Interviewer: What is the target?

Designer: A protein from Pseudomonadota that contains a flagellar basal body rod N-terminal domain. The sequence used may be only part of it.

Interviewer: Here is the target: MNDIASISQTLVNAMNIQDMRVKVASMNVANLNVPGSKGVFFDYKHLMKDVSLQNLAYNQVSMSKYQSNIPLSSIKLDEQTFEAVTASGRYQGIAEMLNRSYGLMQLAIQGKEF

And the starting binder, a 67-residue minibinder: MLSKKKKKKILEALIEISKIRIKLLKIVYDDDDDDDDDDDNVAILAMFVQSLLKIIEEHKEAIKKLS

Predicted complex (target, then binder):
Amino acid sequence: MNDIASISQTLVNAMNIQDMRVKVASMNVANLNVPGSKGVFFDYKHLMKDVSLQNLAYNQVSMSKYQSNIPLSSIKLDEQTFEAVTASGRYQGIAEMLNRSYGLMQLAIQGKEF
Amino acid sequence: MLSKKKKKKILEALIEISKIRIKLLKIVYDDDDDDDDDDDNVAILAMFVQSLLKIIEEHKEAIKKLS
């Protein structure tokens, strides 16, 4: 069914978006000590909304559309650290639940209890 | 050809997977910061959850017809 495929794609998209949130936050933190560098704003909420409404896979979308340069002075260390920790935790939680879903189907095909 | 027992196990797994997907969708669309864009996230979440709840009920009925 198309609804199940769309839901599965949305969950995979969400996991990929969390990975990118970690990468952007880590880069912003690393750049705080680099003269002449710029910060990056990642509009992950707009990206997630767009892929959900348009039923797109993460790899079908240009990430540059959702990333923009911002002044480094607008980057706050504590906010970027919190962003990275939060996104990393969400990535791990989604990945664990997707693995559990796969395992449940494998056990059912084999006729085993779960 | 699948036995009734194996068909039942597959349907039970699909129900549990659907419940997991509901939990994940709530995590994905959890809105803790935005005021104005929340309507779209609420609508998307409600639509997916309603679809998954309907699928769960359909699979439960299919299990009843096997027994």
């Amino acid at each position: 069914m198309n609804d199940i495929a769309s839901i599965s794609q949305t969950l995979v998209n969400a996991m990929n978006i969390q990975d990118m949130r970690v990468k952007v936050a880590s880069m912003n933190v690393a750049n705080l000590n680099v003269p002449g560098s710029k910060g990056v704003f990642f509009d992950y909420k707009h990206l997630m909304k767009d892929v959900s409404l348009q039923n797109l896979a993460y790899n079908q979308v240009s990430m540059s559309k959702y990333q923009s340069n911002i002044p480094l002075s607008s980057i706050k260390l504590d906010e970027q650290t919190f962003e990275a920790v939060t996104a990393s935790g969400r990535y791990q939680g989604i990945a664990e639940m997707l693995n559990r879903s796969y395992g449940l189907m494998q056990l059912a095909i084999q006729g085993k209890e779960f | 050809m699948l036995s009734k027992k194996k068909k039942k196990k597959i349907l039970e797994a699909l129900i549990e997977i659907s419940k997991i997907r509901i939990k994940l969708l709530k995590i994905v669309y959890d809105d803790d910061d935005d005021d104005d864009d929340d309507d779209d996230n609420v609508a998307i979440l409600a639509m997916f959850v309603q679809s998954l709840l309907k699928i769960i009920e359909e699979h439960k009925e299919a299990i009843k017809k096997l027994s």

Where do they meet?

Designer: Two binder helices, joined by an aspartate-rich loop, lie against a largely helical target surface that mixes hydrophobic and charged residues. All structures and outcomes here are computed, not measured. Each design is compared with its parent, the best so far.

Interviewer: Should L24I+D34K go into affinity maturation?

Designer: It's optional; predicted binding is about the same. Isoleucine keeps the leucine's contacts with target L11, I94 and M97 and adds L98, so this hydrophobic patch seems to accept either shape. Binder loop position 34 makes no lasting contact either way. The parent stays.

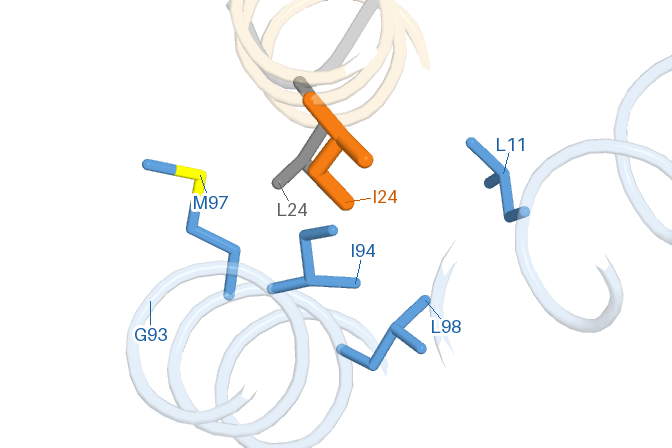
L24I beside target L11, I94, M97 and L98, with the old side chain gray, the new one orange and the target blue. The close-ups each come from a single predicted structure, whose polar contacts are dashed; the discussion ignores those that don't recur across predictions.

Interviewer: Would I regret ordering K9P+I17L?

Designer: Probably; predicted binding gets worse, with no reliable placement on the target. In the parent, K9 forms a salt bridge with target E113, and I17 rests on target S101, L104 and M105. Proline may disrupt the first helix, though the leucine could also contribute.

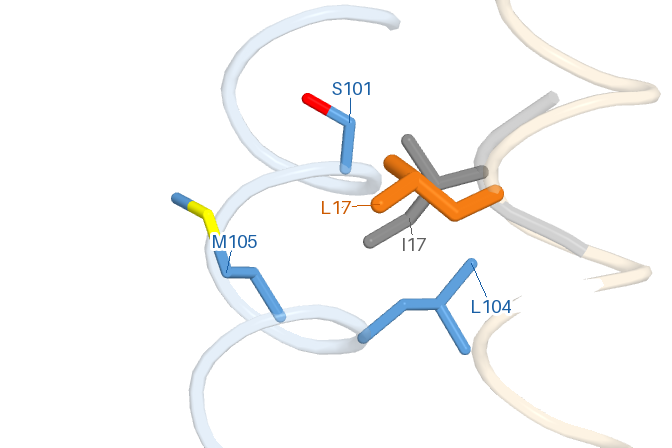
I17L with target S101, L104 and M105.

Interviewer: How does binding shift with Y29D+I44V?

Designer: Sharply downward in the prediction, and the pose becomes uncertain. Binder Y29 lies against target T10 and hydrogen-bonds to target S52, while binder I44 covers target S52 and L53. Both replacements are smaller and one is charged, so together they may leave that surface poorly covered.

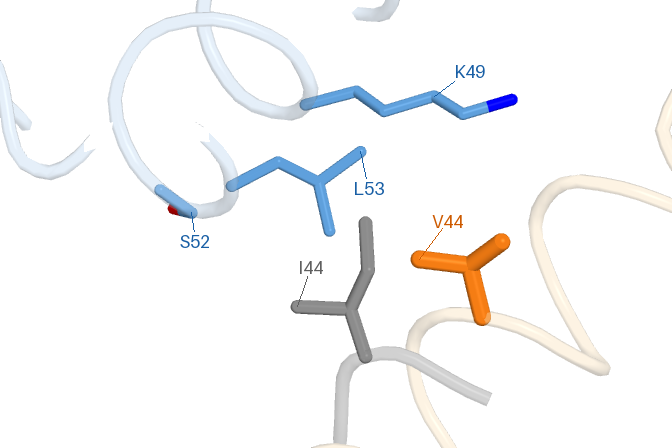
I44V with target K49, S52 and L53.

Interviewer: Does L14E belong in the maturation round?

Designer: Yes; it's predicted to boost binding, and it becomes the parent. The contacts don't readily explain why. Leucine touches target M105, whereas glutamate has no steady partner. Binder Y29 gains a hydrogen bond to target T10, but binder K9 and A13 lose target E113 and F114.

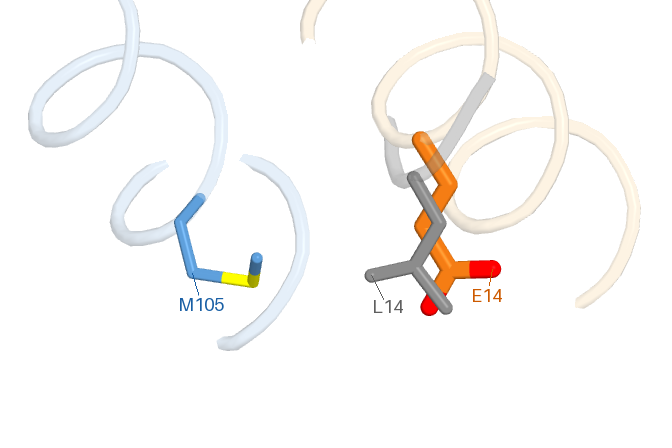
L14E with target M105.

Interviewer: Is L24K+D37R an order I'd regret?

Designer: Very likely; predicted binding is far worse, with no dependable pose. Binder L24 sits among target L11, I94, M97 and L98, where burying a charge should be costly. Binder D37 only grazes target K49, but arginine could repel that lysine, so either mutation may contribute.

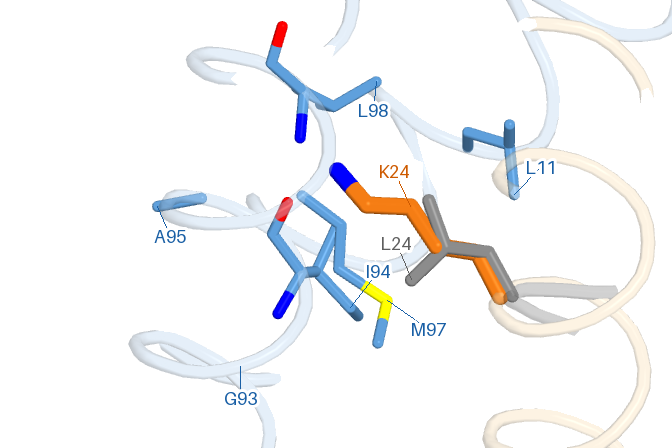
L24K laid onto the parent's pose, with target L11, I94, M97 and L98.

Interviewer: Which way does D34L+D38A move binding?

Designer: Steeply down, by prediction, and the binder finds no clear position. In this parent, D34 forms a salt bridge with target K45, and D38 brushes target K49. Losing both acids may weaken the attraction to those lysines. Yet the earlier design containing D34K held level, so D34 itself doesn't look indispensable.

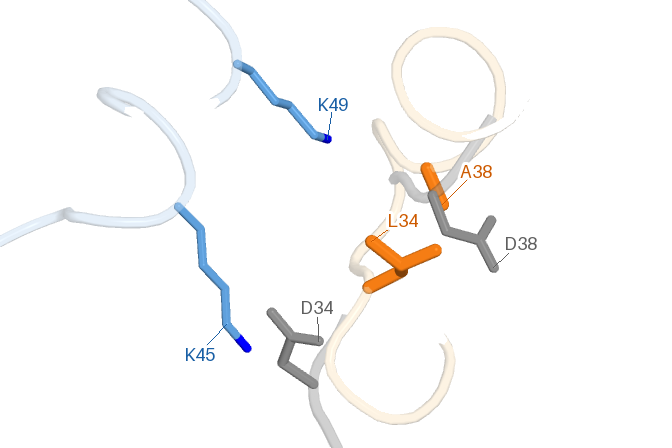
D34L+D38A laid onto the parent's pose, with target K45 and K49.

Interviewer: Should I take I44L into maturation?

Designer: You could; computed binding seems unaffected. Leucine covers target S52 and L53 as isoleucine does, although binder Y29 loses its hydrogen bond to target T10 and binder F48 also slips off T10. A similarly sized hydrophobe appears sufficient. The parent is unchanged.

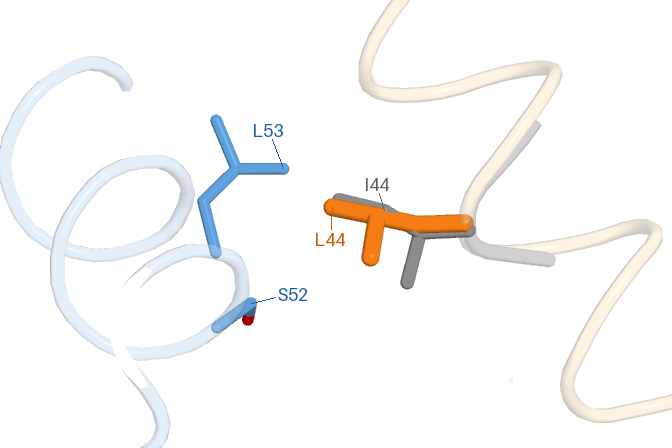
I44L with target S52 and L53.

Interviewer: Would I be sorry to order K9R+D32V?

Designer: No, predicted binding improves greatly, making this the parent. Neither old residue holds a steady contact. Now binder R9 lies against target A108 and G111 and hydrogen-bonds to the A108 backbone. Binder V32 nestles against target Y44, K45 and M48, which plausibly suit a nonpolar neighbor. Binder D31 also gains a hydrogen bond to target Q18 and a salt bridge with target R21. I can't divide the credit between the mutations.

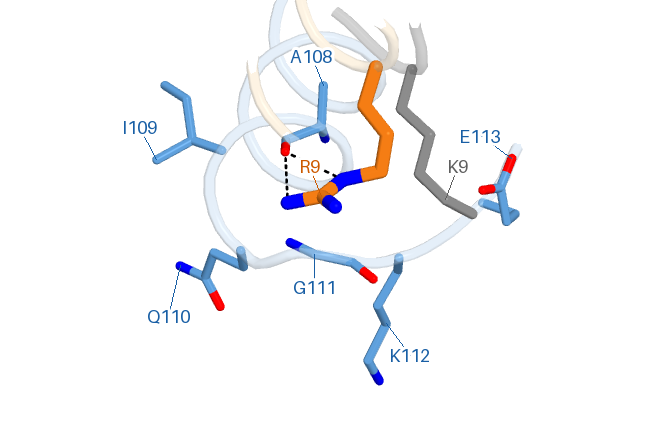
K9R with target residues A108 through E113.

Interviewer: Does binding shift with R9L+F48Y?

Designer: Not appreciably in the model, so the parent stays. Leucine gives up the backbone hydrogen bond but still touches target A108 and G111, plus E113, suggesting that bond is dispensable. Tyrosine keeps the phenylalanine's contacts with target S6 and I7 while losing T10.

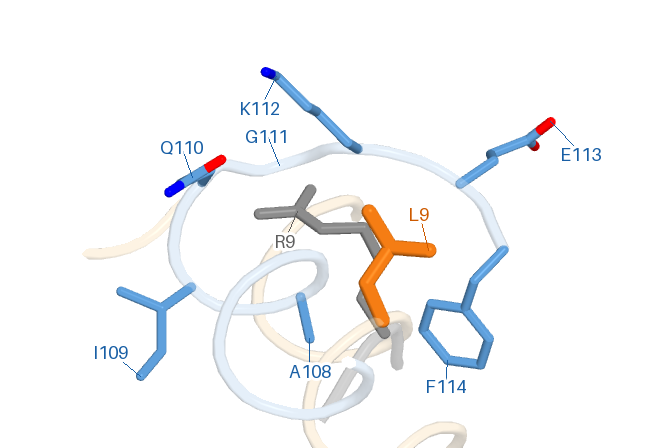
R9L with target residues A108 through F114.

Interviewer: Is I55V one for maturation?

Designer: It's optional; expected binding is about equal, and it isn't carried forward. Isoleucine leans on target I4, which the shorter valine scarcely reaches, while binder R21 gains a hydrogen bond to target S8. Close packing at position 55 seems to matter little.

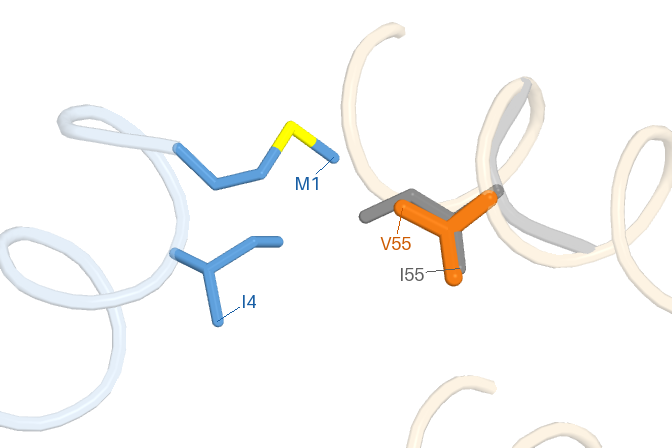
I55V with target M1 and I4.

Interviewer: Would I regret E12K+R21F?

Designer: No; predicted binding improves, and this is the new parent. At binder position 21, arginine touches target I7 and L11, whereas phenylalanine also reaches I4, S8 and L98. A neutral ring should suit that mostly hydrophobic hollow. Binder position 12 has no regular contact before or after, so the ring is the likelier cause, though it isn't isolated.

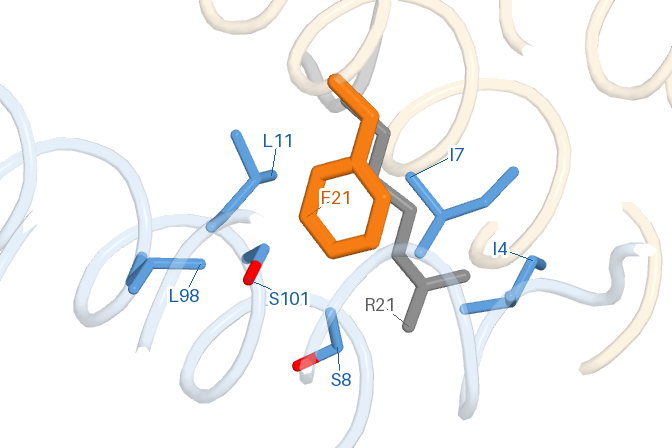
R21F with target I4, I7, S8, L11 and L98.

Interviewer: What shift comes with E58D?

Designer: Essentially none is predicted. Neither acid, on the binder's second helix, engages the target, and the charge is conserved. The parent stands.

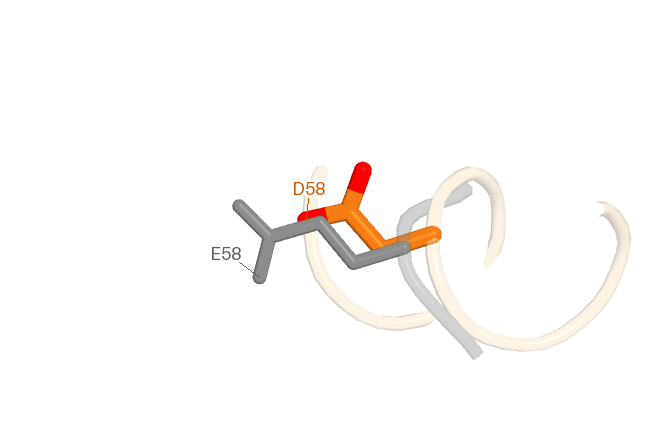
E58D, with no target residue near enough to draw.

Interviewer: Should K26Y+F48K join the maturation round?

Designer: Only optionally; modelled binding holds level, so the parent remains. Binder position 26 stays out of contact. At binder position 48, lysine loses target N2 but keeps I7 and T10, adding a hydrogen bond to T10. Its hydrocarbon stem may stand in for the ring.

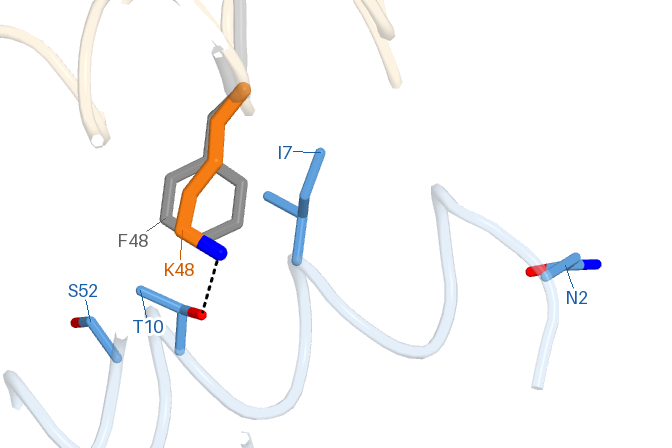
F48K with target N2, I7, T10 and S52.

Interviewer: Is I17S+I20N something I'd regret?

Designer: Probably; predicted binding falls a long way, and no trustworthy pose emerges. Binder I17 covers target S101, L104 and M105, and binder I20 covers target M97, R100 and S101. Small polar replacements likely strip the hydrophobic face that meets this target helix.

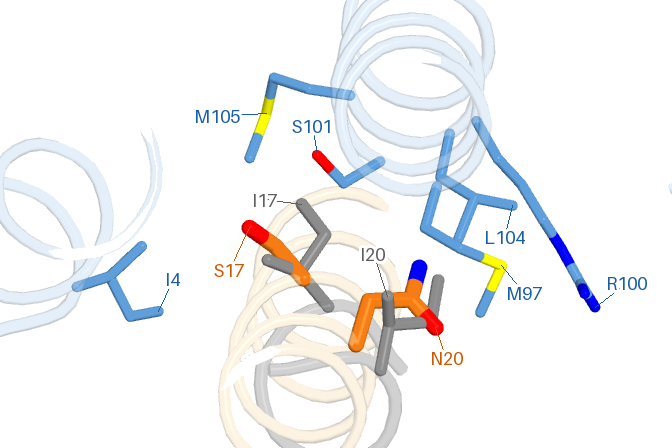
I17S+I20N laid onto the parent's pose, with target M97, R100, S101, L104 and M105.

Interviewer: How does binding respond to F21I+S51N?

Designer: It's predicted to drop sharply. Isoleucine retains only target L11, losing the ring's contacts with I4, I7, S8 and L98. At binder position 51, serine sits against target N2, whereas asparagine just skims N2 and I7. Binder D31 and D33 also lose hydrogen bonds to target Q18 and K45. I suspect an underfilled hollow, but S51N may share the blame.

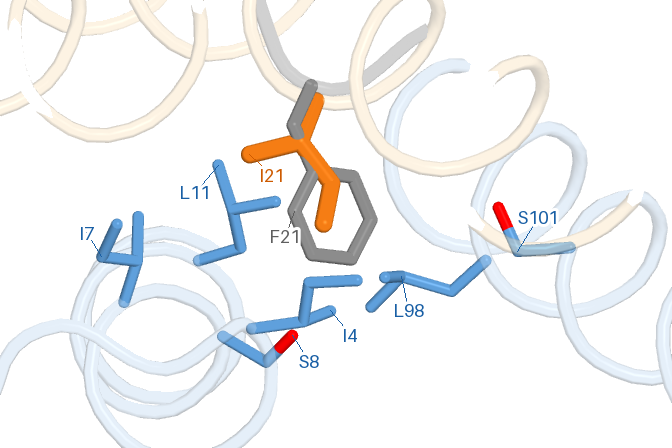
F21I with target I4, I7, S8, L11 and L98.

Interviewer: Would you put V42K into maturation?

Designer: It's optional; predicted binding barely moves. This position on the binder's second helix has no sustained target contact with either residue, which may be why a charge is tolerated. The parent stays.

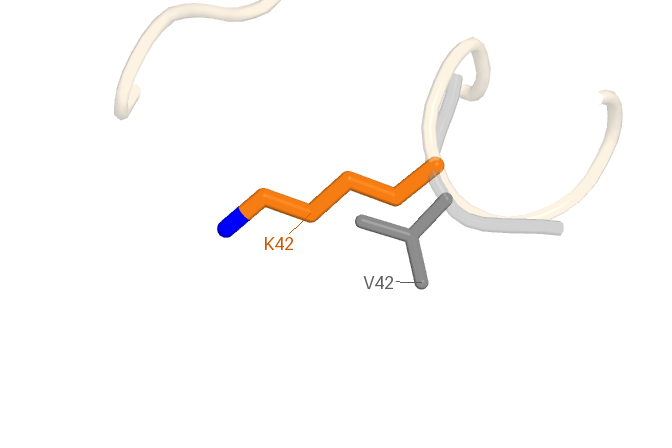
V42K, with no target residue close enough to draw.

Interviewer: Would I regret ordering F48K+S51I?

Designer: Not really; predicted binding is about unchanged, and the parent is kept. Lysine again loses target N2, keeps I7 and T10, and hydrogen-bonds to T10. Isoleucine trades the serine's contact with target N2 for D3 and I7. This edge of the interface seems accommodating.

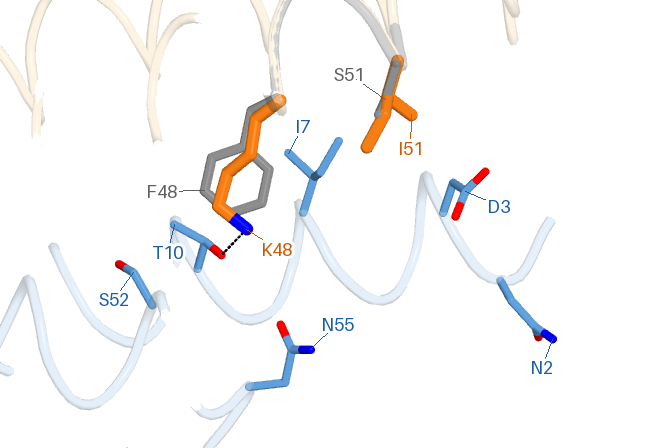
F48K+S51I with target N2, D3, I7 and T10.

Interviewer: Which design comes out best?

Designer: The one carrying K9R+E12K+L14E+R21F+D32V. It is predicted to bind far better than the starting binder, with a confidently modelled interface.

Its sequence is: MLSKKKKKRILKAEIEISKIFIKLLKIVYDDVDDDDDDDDNVAILAMFVQSLLKIIEEHKEAIKKLS

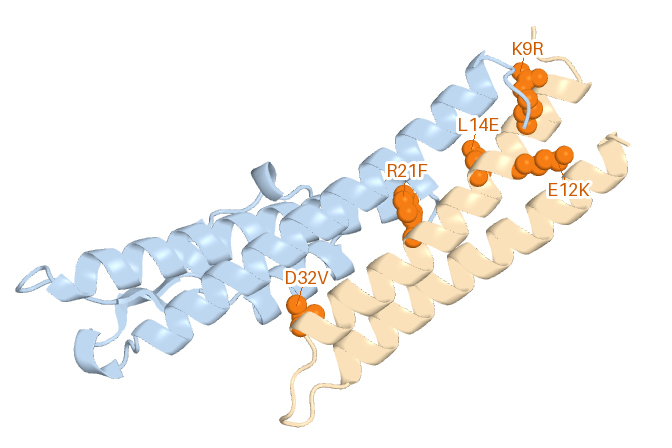
The whole final complex, with the target pale blue, the binder pale orange and side chains that differ from the start as orange spheres.

Interviewer: So what does this target want from a binder?

Designer: The predictions favor a hydrophobic face along the binder's first helix: isoleucines at 17 and 20 against the target stretch from M97 to M105, phenylalanine at 21 in the hollow by target I7, L11 and L98, and leucine or isoleucine at 24. The best design also has valine at 32 against target Y44 and M48, and arginine at 9 near target A108, where leucine seems acceptable. Binder position 14 does better with glutamate than leucine, for unclear reasons.

They also favor keeping binder Y29 and an isoleucine or leucine at 44 near target S52, along with acids facing target R21, R90 and K49. Binder positions 42, 48, 55 and 58 look more permissive.

They disfavor proline in the first helix, charged or small polar residues at 17, 20 and 24, isoleucine at 21, and stripping several acids from the loop. Those warnings come from paired mutations, so each individual cause remains an inference.